Side-chain replacements in a minibinder against an Oxalobacter antitoxin

The starting design was a 77-residue minibinder that laid its first and third helices against the target, a ribbon-helix-helix domain antitoxin from an Oxalobacter toxin-antitoxin system.

Target sequence: MTPHRDPFPHYPGTDRLTAEGRSELPDSAFGIPGKRAFPMPDAEHVRDAESRFHLASDEDKPELARRILAKAQEFGVNVQSPNVLEWANK

Starting binder sequence: LSKAEQRLVEKLANKFAILEPDYLGKGKSKAEFVRLVKRIVNRAMRRFNLSPAAREMLYSLVRTEAKIYERALRRLQ

Folding the sequences together gives this model.
């Protein structure tokens, strides 16, 4: 069993969500739930969110950073971004 | 960035996050994806009077999306 497999629709042979799959995610799967931004249904999307972190507003960054770290722990991702780590303490 | 500039950055980032998996599923190359991203960003820069900071953020967005696409391609191989 692949415990991290998202039940939502993916493109064949990839871990990438279709637009339909993304739309079916609960708000809690997003780094900014109210904007449905920074989806993190699995480890690779946590890495994507880490890469995109600097694009978020300063207002959103503290909670986004904390959510990235929580999802990283859930999916077994090592967060290496100093920026994410710094904002999580604010 | 102004609130409007920040909203533009977020809108484009979201658009690319949706387009990336679609392009990947269709077997598009990194160059093809980056060409699309650059076309959309350049159109935005022509349409709006953006501050230097906003322009730099959009350039960074292009680089970020290229990196994400390349990483996703490597996972398929």

Along binder helix 1, E10 and E20 formed salt bridges with target K35 and R16, while N14 and I18 met target R22. Helix 3 rested T64 and I68 against the target helix bearing S51 and R52, and its E65, R71 and R75 paired with target R52, D48 and E44, respectively. Binder V9, M57 and L61 gathered around target L55.

All structures and outcomes described here were computed predictions, and none was measured in a laboratory. Each variant was made from and compared with the template, the best design up to that point. Residues belong to the binder unless assigned to the target.

1. Y59→R replaced a helix 3 tyrosine that had no persistent contact with the target. Predicted affinity was essentially unchanged. The arginine found no partner either, suggesting that the position lay outside the interface.

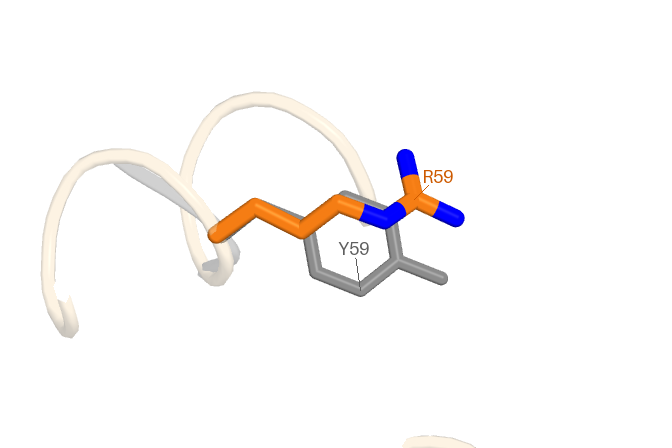
Y59→R, with the old side chain gray and the new one orange; target residues, otherwise blue, are too distant to appear. Only one of the repeated predictions is pictured each time, with dashes for its possible hydrogen bonds; only those that persist from model to model count as bonds in the text.

2. D22→E + R75→A altered an unengaged helix 1 aspartate and the arginine paired with target E44. Predicted affinity stayed about level, and neither replacement was kept. E22 lay against target Y11 while A75 lost contact, so the salt bridge was probably either dispensable or compensated for.

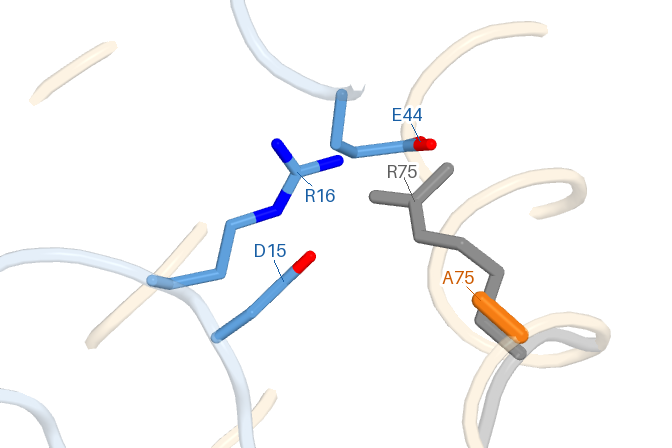
R75→A beside target D15, R16 and E44.

3. A72→I enlarged a helix 3 residue that only grazed target R16. Predicted affinity was far lower, and the binder could not be placed reliably. A bulky, branched side chain may not have fitted so close to the target's loop.

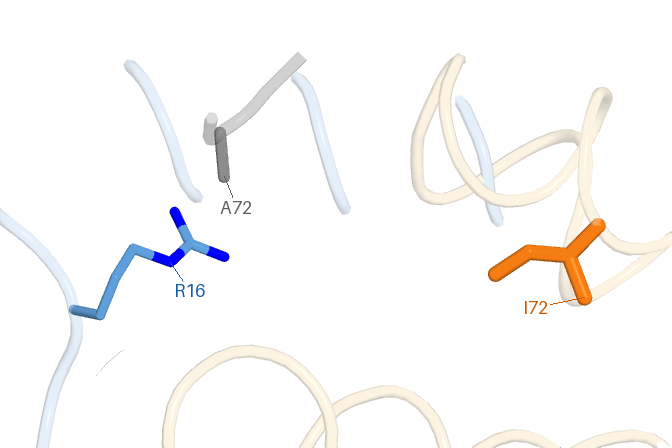
A72→I near target R16, overlaid on the template's pose.

4. E20→Y + T64→Y replaced the partner of target R16 and a threonine that touched target S51 and R52 and hydrogen-bonded to target H54. The variant had much lower predicted affinity and no well-defined binding mode. Crowding at position 64 was plausible, although the two effects could not be separated.

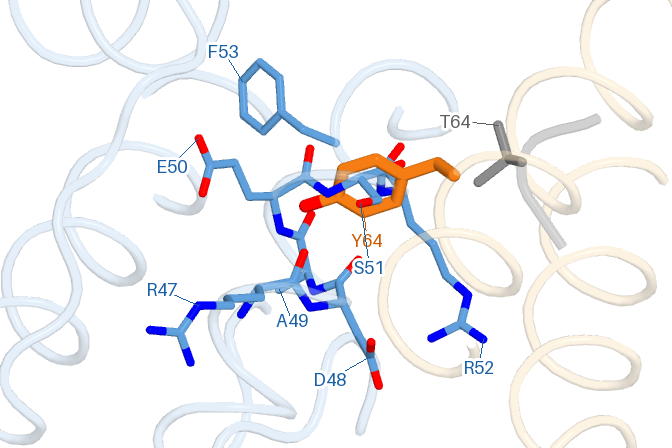
T64→Y on the template's pose, beside target D48, S51 and R52.

5. N14→Y put an aromatic ring where the helix 1 asparagine had hydrogen-bonded to target R22. Predicted affinity dropped far below the template's. No dependable complex emerged, perhaps because the rigid ring was hard to accommodate at this polar site.

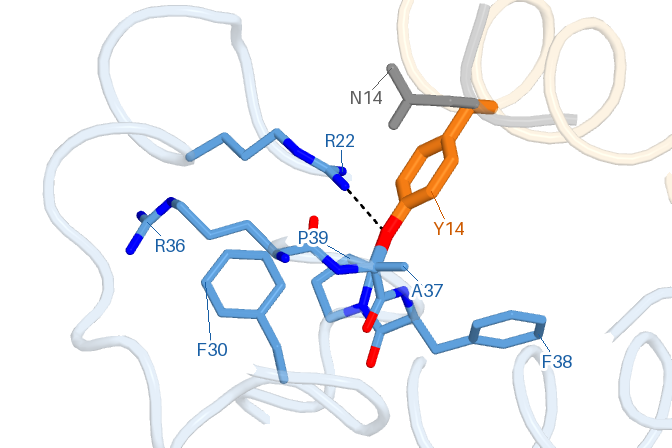
N14→Y among target R22, R36, F38 and P39.

6. E20→I exchanged the glutamate bridging to target R16 for a hydrophobic residue. Much lower predicted affinity resulted, with the binder's position uncertain. Isoleucine's branching near the backbone may have suited the site poorly; the result did not establish that the charge itself was required.

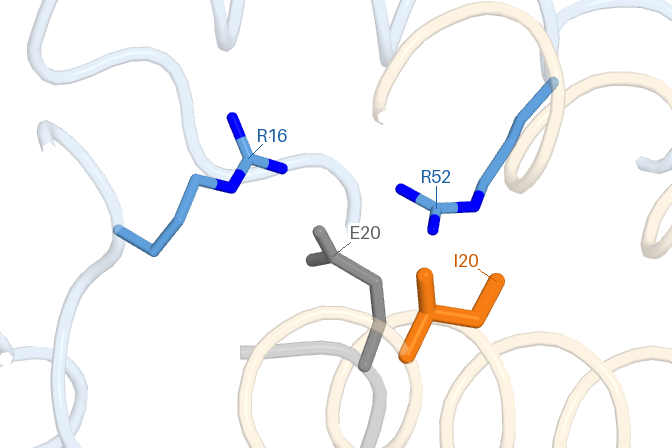
E20→I superimposed on the template's pose, with target R16 and R52.

7. P21→W + T64→Q changed the helix 1 proline resting on target L17 and the threonine lying against target S51, R52 and H54. Predicted affinity was far lower, and no convincing arrangement was found. Both new side chains were larger, and either could have obstructed close approach.

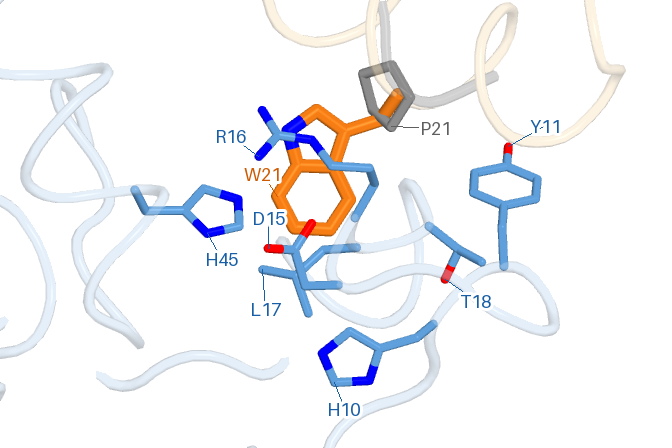
P21→W placed on the template's pose, near target Y11, R16 and L17.

8. I68→G removed the side chain nestled against target D48, S51 and R52. This left predicted affinity much lower and the complex unresolved. Glycine probably opened a gap in the interface and may also have loosened helix 3.

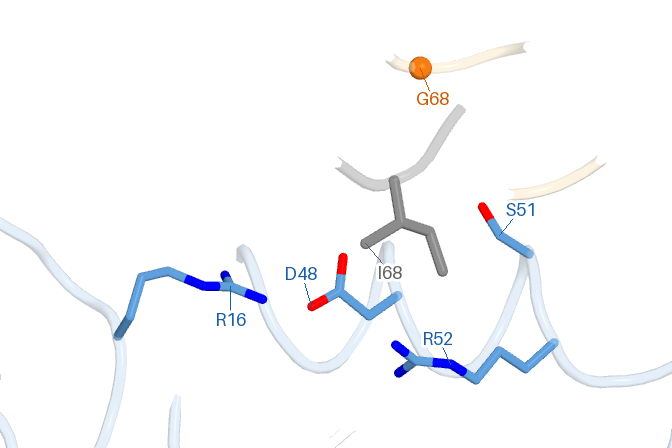
I68→G on the template's pose, facing target D48, S51 and R52.

9. I18→L swapped the residue leaning on target R22 for its isomer. There was little change in predicted affinity, and the template was retained. Leucine only brushed target R22, which suggested that snug packing here contributed little.

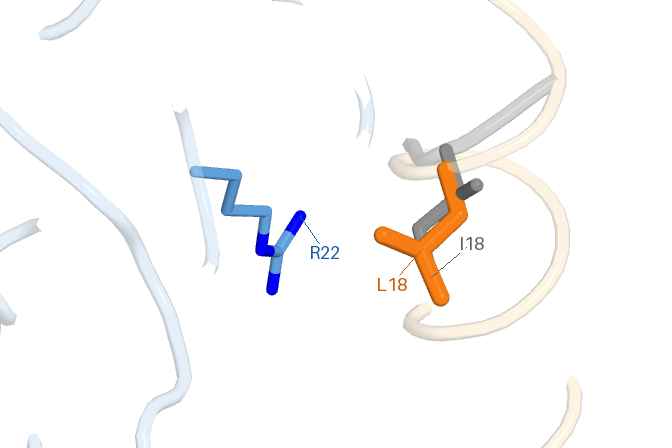
I18→L next to target R22.

10. A13→L + L61→D altered two neighbours of target L55, one in marginal contact from helix 1 and one pressed against it from helix 3. The pair gave lower predicted affinity. Both new residues contacted target L55, but V9 no longer did, and R71 lost its hydrogen bond to the backbone of target R47. Either a carboxylate in this hydrophobic cluster or crowding by L13 could have been responsible.

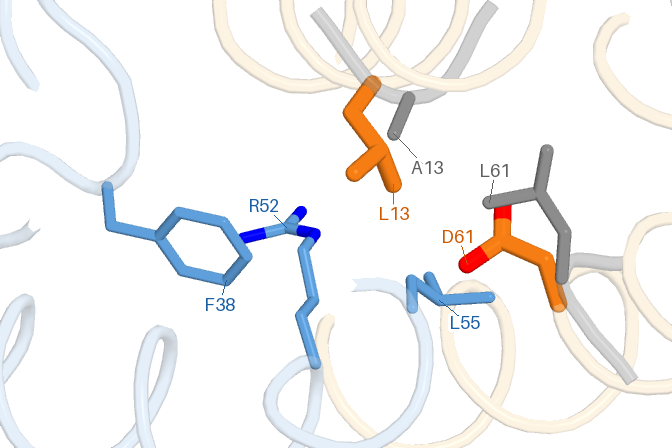
A13→L + L61→D with target F38, R52 and L55.

11. I68→Q introduced an amide where isoleucine had covered target D48, S51 and R52. Predicted affinity was lower. Glutamine hydrogen-bonded to target D48 and S51 and retained some packing, but T64 and R71 lost contact with target S51, and R71 also with the backbone of target R47. The new bonds apparently did not make up for the lost hydrophobic fit.

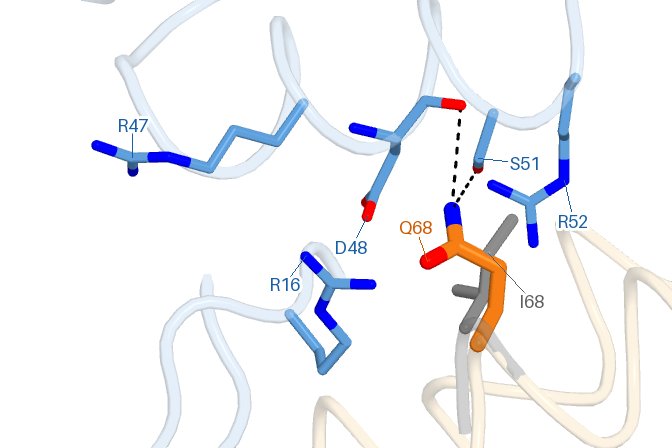
I68→Q against target R47, D48, S51 and R52.

12. V9→A + E20→F shortened a residue touching target L55 and replaced the glutamate paired with target R16. Predicted affinity was comparable to the template's, and the variant was set aside. A9 and F20 made only glancing contact with target L55 and R52, respectively. Q6 shifted its hydrogen bonding from target L55 to target D58, while N14 and R71 each lost a hydrogen bond. The contacts did not explain why phenylalanine was tolerated here when isoleucine had not been.

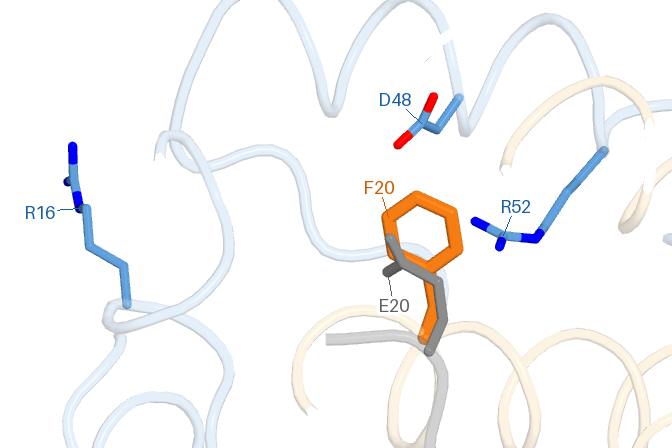
E20→F near target R16, D48 and R52.

13. N14→K + A17→E changed the asparagine bonded to target R22 and, one helical turn away, an alanine just within reach of target R22 and R52. Predicted affinity was higher, and this variant became the template. E17 formed a salt bridge with target R22 and lay against target P39 and R52. K14 hydrogen-bonded to the backbone of target K35, despite sitting near the like charge of target R22. An acid between two arginines was a plausible source of the gain, though neither replacement was tested alone.

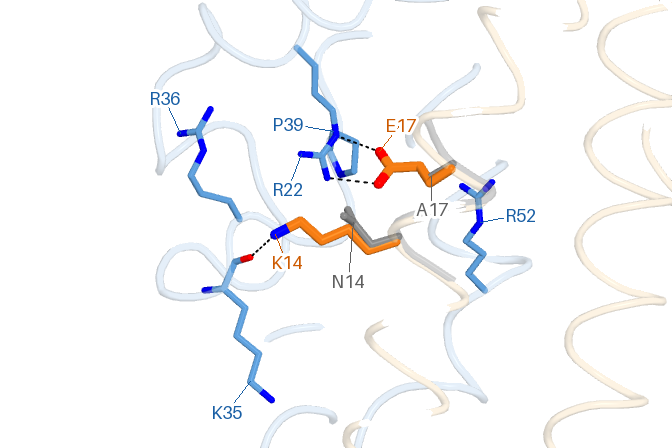
N14→K + A17→E with target R22, K35, P39 and R52.

14. E17→I + E20→F made hydrophobic the two glutamates paired with target R22 and R16. Against the new template, predicted affinity was far lower, with no trustworthy placement. Since F20 had been tolerated in variant 12, the loss of E17, or of both charges together, seemed the likelier cause.

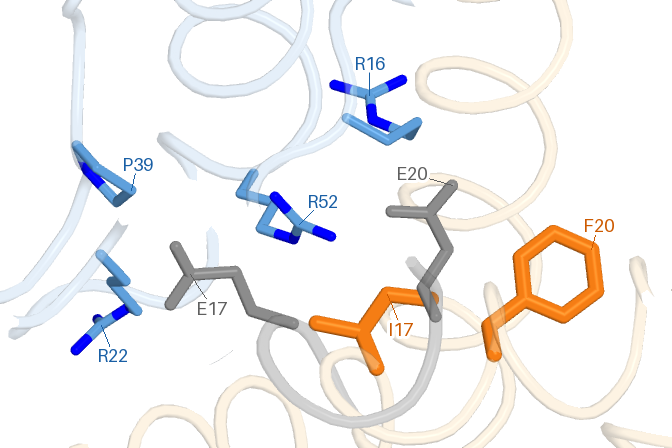
E17→I + E20→F overlaid on the template's pose, with target R16, R22 and R52.

15. L24→K + R75→W replaced a helix 1 leucine lying on target R16 and an arginine that, in this template, bridged target D15 and E44. The result was much lower predicted affinity and an uncertain binding mode. Lysine may have repelled target R16, or tryptophan may have been too bulky where alanine had been tolerated.

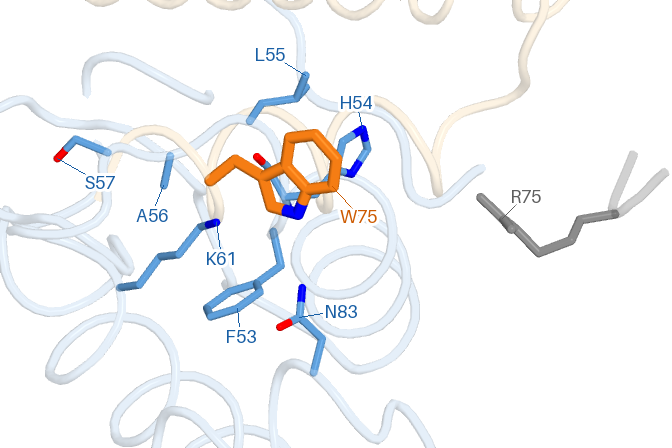
R75→W laid onto the template's pose, with target residues including H54, L55 and S57.

16. E20→K + E65→K reversed the charges that paired with target R16 and R52. Predicted affinity came out far lower, and the chains had no reliable arrangement. Repulsion from the target's arginines was the likely reason, with each lysine's share unknown.

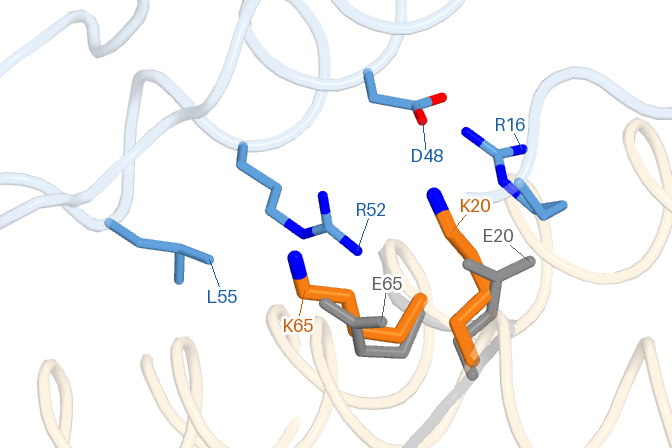
E20→K + E65→K on the template's pose, near target R16, D48 and R52.

17. D22→V + A72→G altered an aspartate by then hydrogen-bonded to target Y11 and the alanine at the edge of target R16. Predicted affinity hardly moved, so the template stood. V22 rested on target Y11 and G72 made no lasting contact; I18 left target R22, and E20 approached the like charge of target D48. Position 72 seemed to tolerate shrinking better than added bulk.

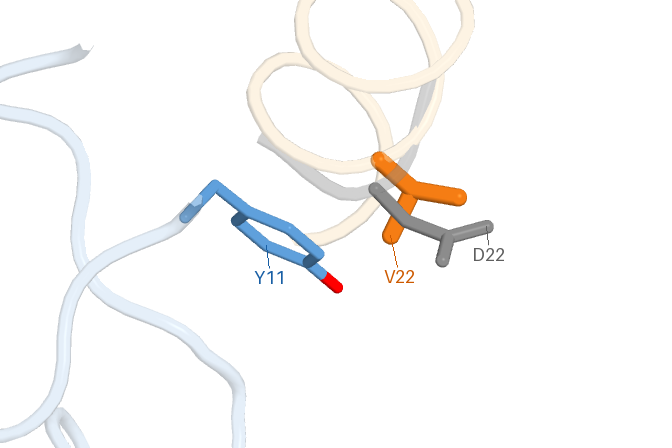
D22→V beside target Y11.

18. E10→D + E17→Q shortened the partner of target K35 and neutralized the partner of target R22. Lower predicted affinity followed. D10 kept its salt bridge, whereas Q17 offered target R22 only a hydrogen bond and touched target R52 but no longer target P39. V9 and I18 also lost their packing. The missing charge at position 17 was the probable cause, although D10 may have contributed.

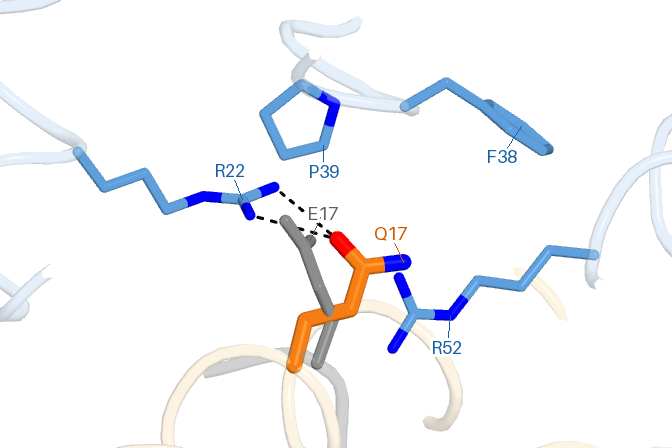
E17→Q among target R22, F38, P39 and R52.

19. L76→A trimmed a leucine at the end of helix 3 that rested against target T14. Predicted affinity was higher, and the replacement was kept. Alanine still touched target T14, while P21 lost contact with target Y11 and T64 its hydrogen bond to target H54. The smaller residue may have sat more easily against the loop, but the contacts offered no clear explanation.

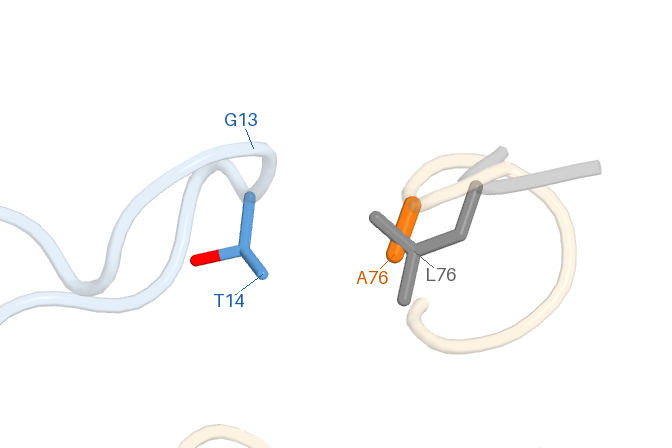
L76→A beside target G13 and T14.

The best design overall was variant 19, carrying N14→K + A17→E + L76→A. Its interface was modelled with confidence, and its predicted affinity was far higher than that of the starting design.

Final binder sequence: LSKAEQRLVEKLAKKFEILEPDYLGKGKSKAEFVRLVKRIVNRAMRRFNLSPAAREMLYSLVRTEAKIYERALRRAQ

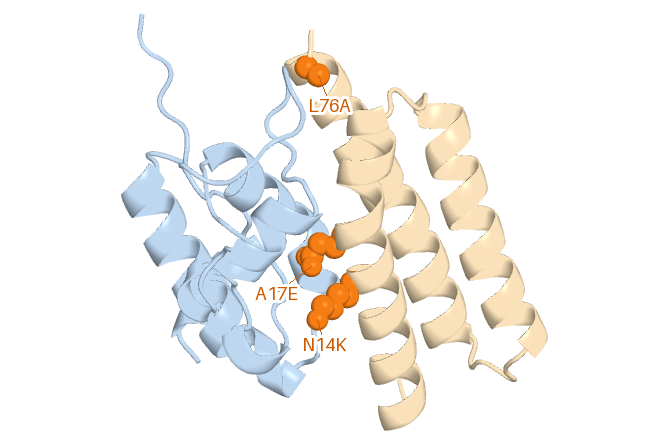
The final complex, with the target pale blue, the binder pale orange and the side chains that differ from the start as orange spheres.

Against this target, the predictions favored acidic side chains facing its basic residues: E17 between target R22 and R52, accompanied by K14, with E65 at target R52 and E10 at target K35. E20 suited target R16, although its charge was not always required. They also favored close packing, with hydrophobic I68 and compact T64 on the target helix, V9, M57 and L61 around target L55, and small residues at positions 72 and 76 beside target R16 and T14. Positions 18, 22 and 59 accepted the replacements tried, and position 75 accepted alanine alongside E22.

The predictions disfavored tyrosine at position 14, isoleucine at 20 or 72, and glycine or glutamine at 68. On the less direct evidence of paired replacements, they also argued against neutralizing E17, placing lysines opposite target R16 and R52, putting an acid beside target L55, and adding bulk at positions 21, 64 or 75.